Scientist: A phenylalanine on a strand, with lysines and glutamates nearby, marks this site on a DsrE/DsrF-like family protein from Cytophagales.

The target sequence, possibly one domain of the protein, is: MKRSFLLTLFLIFGLGATWAQNNKTKQHKVVIQLTTPDTAAYRALSKQLNNLISVWKDADVVVVVHNKGINMLKKNTSNVSEEIKQLSGRGVKFLACEFTMQQQKLTKEDMLEGIFYTPYGLIEIITRQENGYHYLKGGF

The starting nanobody is: QVQLVESGGALVQPGGSLRLSCAASGFTSRITVMRWYRQAPGKEREWVAGMIVSDDRTSYEDSVKGRFTISRDDARNTVYLQMNSLKPEDTAVYYCNVNARDSYWGQGTQVTVSS

How does the binder meet that phenylalanine?

Colleague: The structures here are computed, and each effect on binding comes from a computational interface score rather than an experiment. The binder's CDR2 lies against that phenylalanine, target F116, while CDR1 and CDR3 reach the end of a target helix at S88 and G89. Numbering is sequential along each chain shown. Each variant is built on the best design so far, the incumbent, and compared with it.

Scientist: In CDR1, R35 hydrogen-bonds to the backbone of target S88. What does R35L do?

Colleague: It scores below the incumbent. Leucine finds no stable contact, and binder V33 loses its packing against target K93. Leucine's side chain cannot donate a hydrogen bond, which probably contributes.

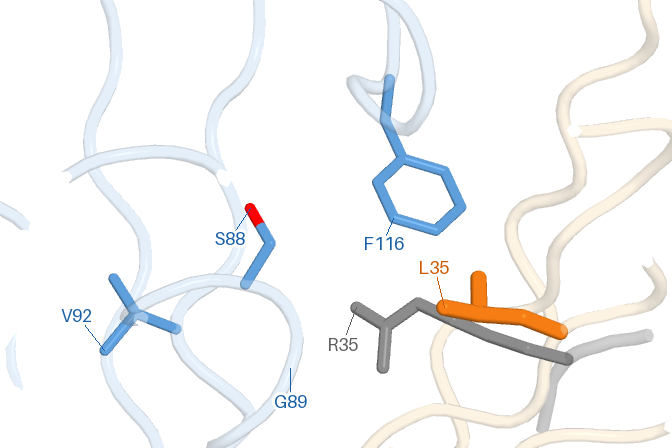
R35L near target S88 and G89, with the old side chain gray, the new one orange and target residues blue. The close-ups each come from a single predicted structure, whose polar contacts are dashed; the text follows the consensus of the predictions, so the two can differ.

Scientist: In CDR2, R57 hydrogen-bonds to the target's Y117 backbone and forms a salt bridge with E124, close to the positive R128. What about R57Y?

Colleague: That scores far below, and the binder has no reliable placement. Losing the salt bridge may matter, but there are no trustworthy contacts to confirm it.

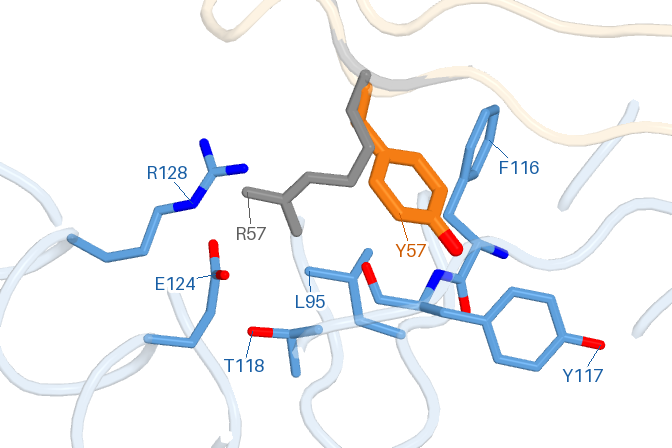
R57Y laid onto the earlier pose, beside target Y117, E124 and R128.

Scientist: I52, also in CDR2, rests against target K93 and F116. How does I52F fare?

Colleague: Far below the incumbent, with no dependable binding arrangement. A rigid ring may not fit the space that isoleucine fills.

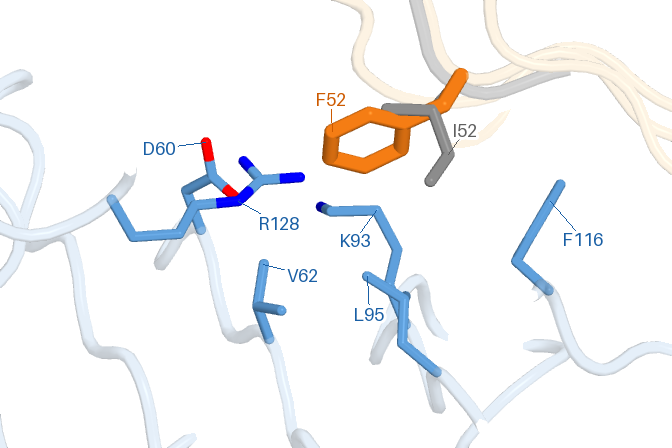
I52F laid onto the earlier pose, near target K93, L95 and F116.

Scientist: And I52W, at that same contact with target K93 and F116?

Colleague: It also scores far below, and its placement is uncertain. Tryptophan is larger still, so crowding is again plausible.

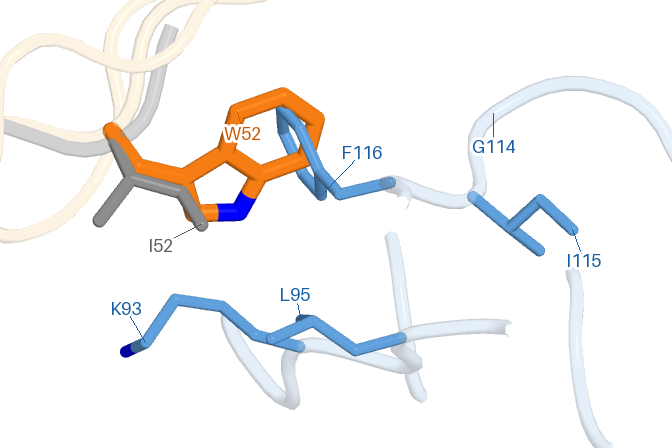
I52W laid onto the earlier pose, beside target K93 and F116.

Scientist: T58 in CDR2 only grazes target F116. What happens with T58K?

Colleague: The variant scores below the incumbent. Lysine grazes the same ring, and binder R57 gains packing against it. These contacts don't explain the drop.

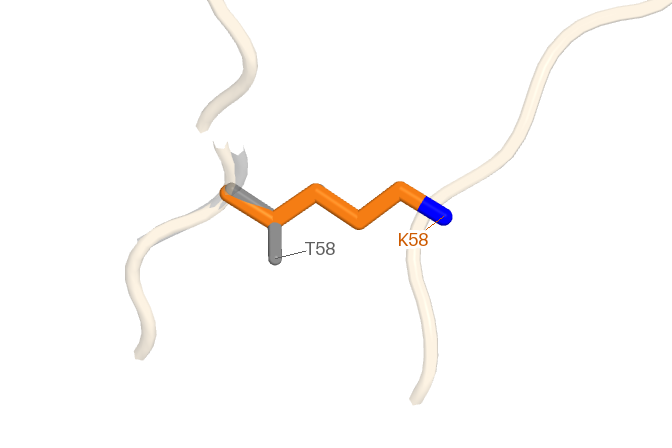
T58K, with no target residue close enough to be drawn.

Scientist: Suppose R57I replaces the arginine that bonds to target Y117 and E124.

Colleague: That scores far below. The binder shifts, isoleucine only brushes target Y117, E124 and R128, and binder N99 loses its contacts with target G89 and G91. The cost may therefore lie partly in CDR3, away from the mutation.

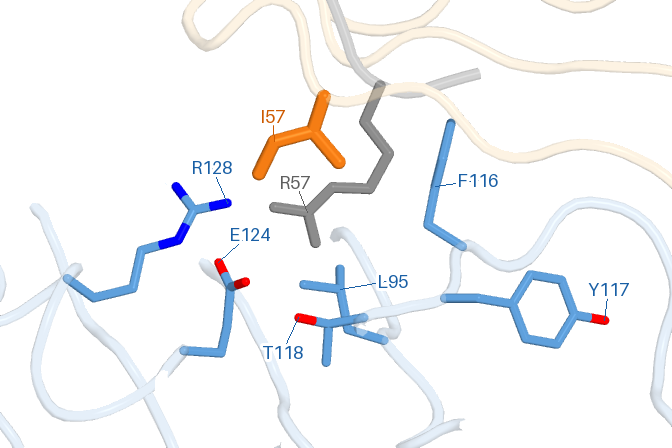
R57I beside target Y117, E124 and R128.

Scientist: S59 in CDR2 hydrogen-bonds to the target's I115 backbone and lies against F116. How about S59I?

Colleague: It lands far below the incumbent, without a credible docked position. Isoleucine removes the hydroxyl and may put a nonpolar branch against polar backbone.

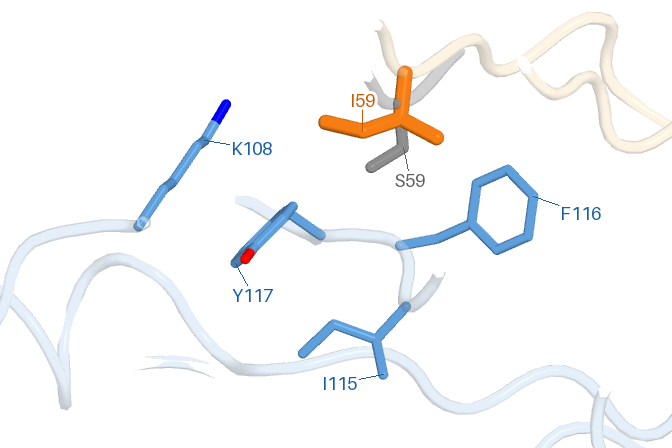
S59I near target K108, I115, F116 and Y117.

Scientist: What if R57T puts a small polar residue where arginine reaches target Y117 and E124?

Colleague: The result is far below, with no convincing placement. Threonine is probably too short to take over those bonds.

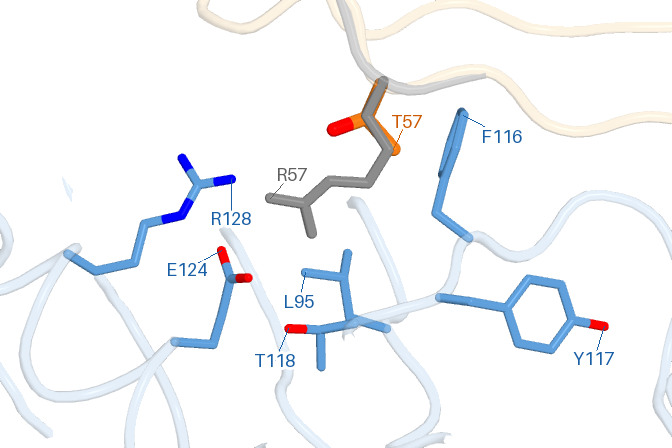
R57T laid onto the earlier pose, near target Y117 and E124.

Scientist: Back at the serine touching target I115 and F116, what does S59L give?

Colleague: A variant scoring far below the incumbent. The binder docks differently, with leucine against target Q86 and G89. Together with isoleucine, this suggests that the original spot disfavors a purely nonpolar side chain.

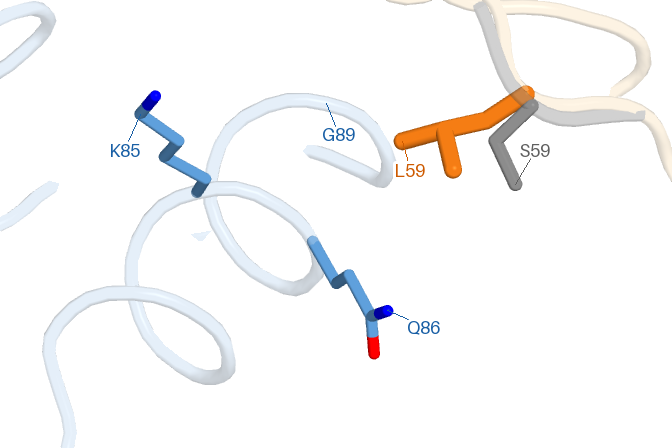
S59L near target K85, Q86 and G89, with the old binder laid onto the new pose.

Scientist: And R57A, trimming the side chain that bonds to target Y117 and E124?

Colleague: Alanine scores far below, leaving the binding arrangement unresolved. This incumbent seems to depend on the arginine to stay in position.

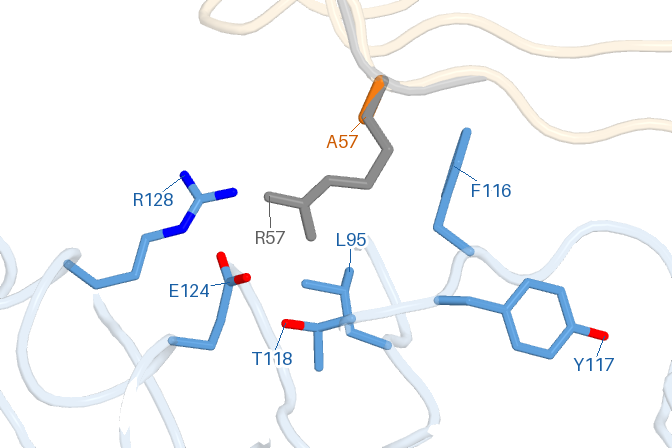
R57A laid onto the earlier pose, beside target Y117, E124 and R128.

Scientist: In CDR3, S103 hydrogen-bonds to the backbone of target G89. What comes of S103Y?

Colleague: It scores below the incumbent. Tyrosine lies against target S88 and G89 and still bonds to the G89 backbone, but the binder shifts. Its R35 loses the bond to target S88, and its E61 trades one like-charged neighbor, target E113, for another, E109. The rearrangement may cost more than the added packing returns.

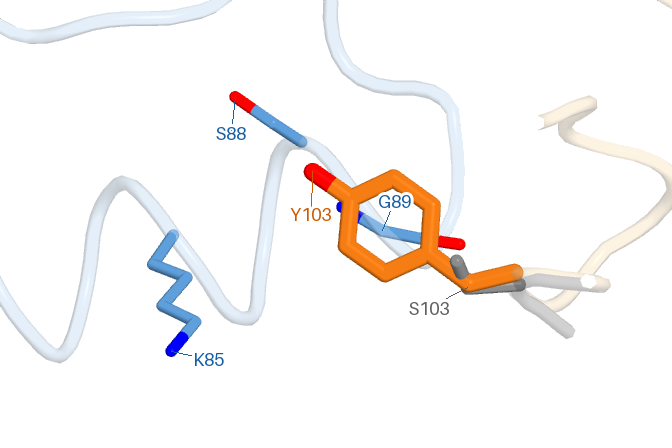
S103Y near target S88 and G89, with the old binder laid onto the new pose.

Scientist: N99 in CDR3 hydrogen-bonds to the target's G89 backbone and touches G91. What about N99S?

Colleague: That scores above the incumbent and is carried forward. Serine bonds to the backbones of both target S88 and G89, and binder S103 gains packing against G89. Helix ends often expose backbone carbonyls, and a short hydroxyl side chain may suit their geometry here.

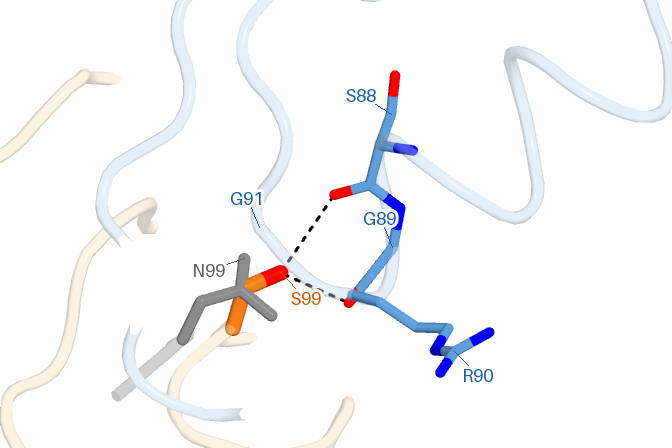
N99S beside target S88, G89, R90 and G91.

Scientist: With N99S in place, binder R57 still bonds to target Y117 and E124. What does R57I do now?

Colleague: It scores about level with the incumbent, so arginine stays. Isoleucine settles against target F116, while binder R35 loses its bond to target S88. The two R57I variants differ only by N99S, so that serine may steady the binder enough for packing to substitute for arginine's bonds. A mutation's effect can depend on another loop.

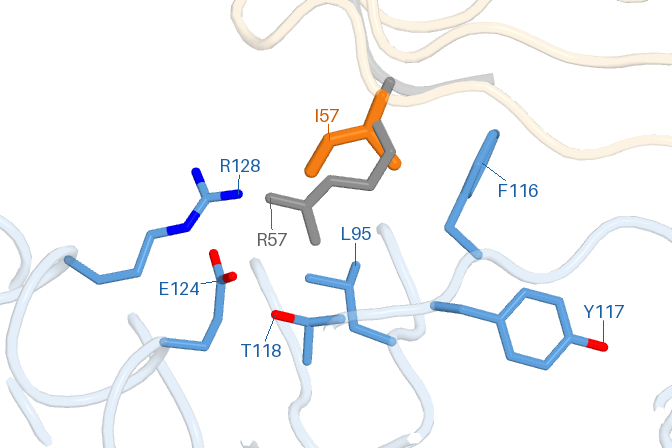
R57I near target F116, Y117 and E124.

Scientist: M51 in CDR2 makes only glancing contact with target F116. How does M51G compare?

Colleague: It falls far below, and no reliable complex emerges. So slight a contact doesn't explain that. Methionine may support the nanobody's own structure, whereas glycine could leave a cavity and loosen CDR2.

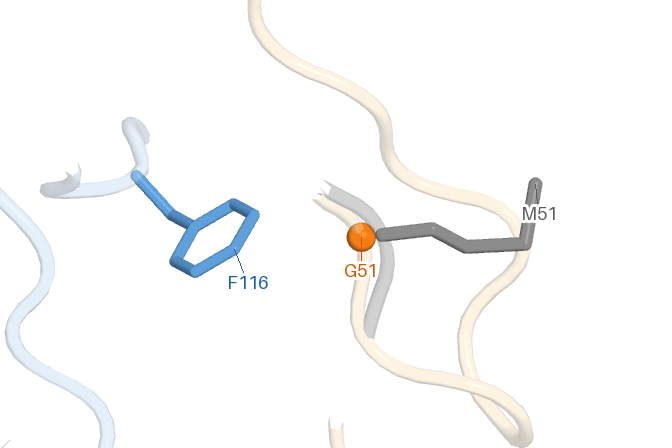
M51G laid onto the earlier pose, with target F116.

Scientist: What about S59E, replacing the serine that contacts target I115 and F116?

Colleague: Glutamate scores above the incumbent, which becomes N99S+S59E. The bond to target I115 goes, but E59 forms a salt bridge with target K108 and lies against F116 and Y117. Its charged tip probably supplies what isoleucine and leucine lack, so size alone is unlikely to explain their results.

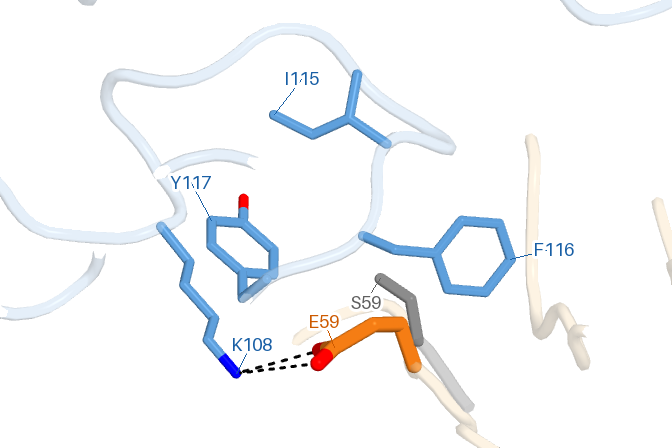
S59E beside target K108, F116 and Y117.

Scientist: On that design, what does I52Y do to the packing against target K93 and F116?

Colleague: The variant scores far below. Tyrosine holds no lasting contact and the binder shifts, separating its D55 from target R128, a salt-bridge partner, and its R57 from target F116. All three aromatic replacements point toward limited room here.

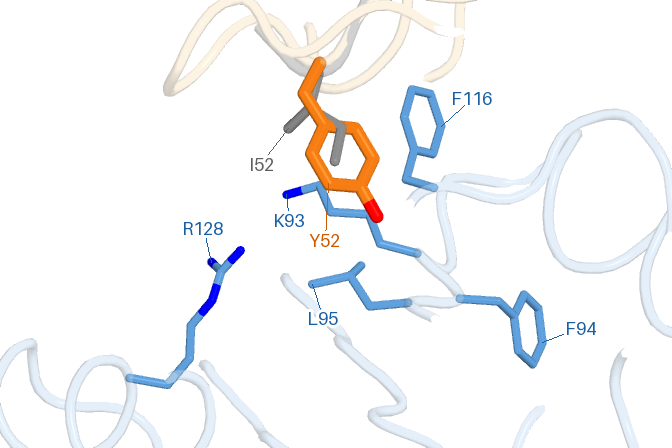
I52Y near target K93, F116 and R128.

Scientist: Binder R57 now leans on target F116 as well as bonding to Y117 and E124. How does R57Q do?

Colleague: Far below the incumbent. Glutamine keeps the packing and the backbone hydrogen bond but loses the salt bridge, which suggests that the charge matters. Isoleucine's level result, before S59E, may reflect nonpolar packing that glutamine cannot match, though the backgrounds differ.

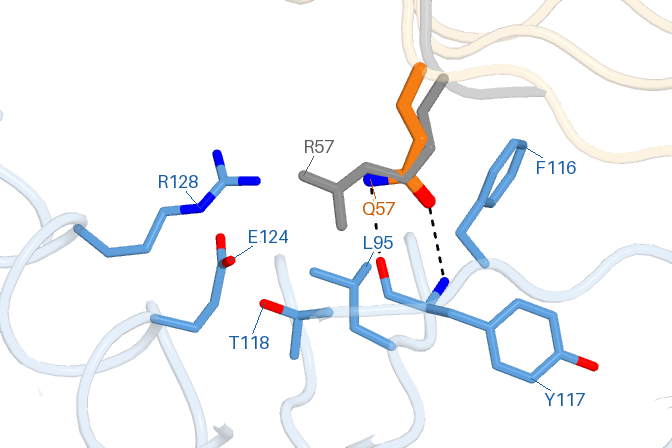
R57Q beside target F116, Y117 and E124.

Scientist: T32 in CDR1 lightly brushes target G91 and K93. What happens with T32K?

Colleague: It scores above the incumbent and is kept. Lysine hydrogen-bonds to the backbones of target K57, A59 and R90 and lies against D58 and G91. Binder R30 also gains packing and a backbone hydrogen bond with target D58. Lysine's length probably brings its amino group to carbonyls beyond threonine's reach.

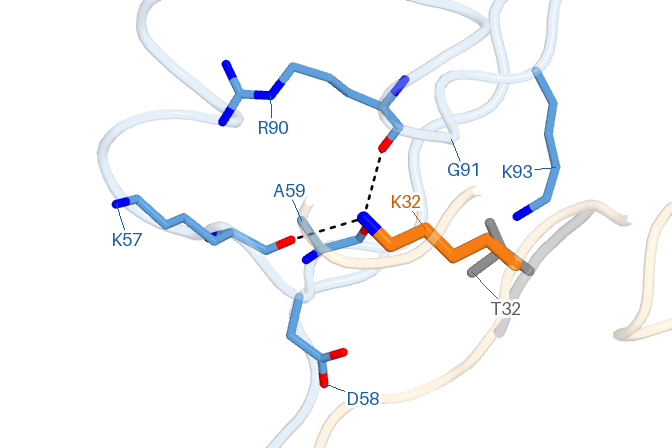
T32K among target K57, D58, A59, R90 and G91.

Scientist: Which design comes out best overall?

Colleague: T32K+S59E+N99S, which scores far above the start and has a confidently predicted interface.

Its sequence is: QVQLVESGGALVQPGGSLRLSCAASGFTSRIKVMRWYRQAPGKEREWVAGMIVSDDRTEYEDSVKGRFTISRDDARNTVYLQMNSLKPEDTAVYYCNVSARDSYWGQGTQVTVSS

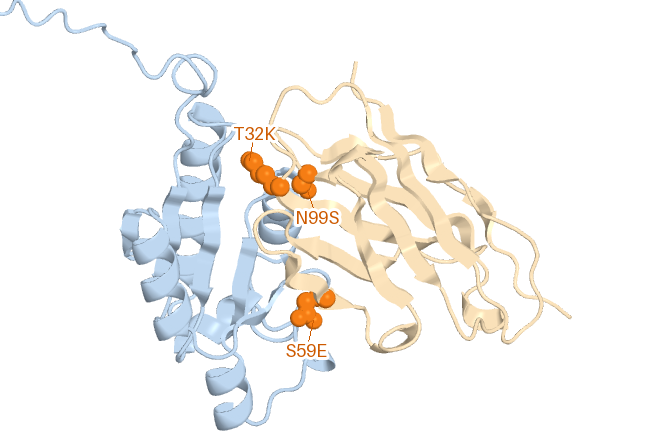
The whole final complex, with the target pale blue, the binder pale orange and the side chains of T32K+S59E+N99S as orange spheres.

Scientist: So what does this target want from a binder?

Colleague: The predictions favor compact packing on target F116 and K93, supplied by binder V33 and I52, with complementary charges around it. Binder E59 pairs with target K108, binder R57 with target E124, and binder D55 with target R128. They also favor hydrogen-bond donors of suitable length for the target's exposed backbone: lysine at binder position 32, arginine at 35 and a small serine at 99.

On the binder, they disfavor aromatics at 52, isoleucine or leucine at 59, and glycine at 51, with smaller penalties for leucine at 35, lysine at 58 and tyrosine at 103. Arginine remains the safest predicted choice at 57, where only isoleucine matches it, and only with N99S present.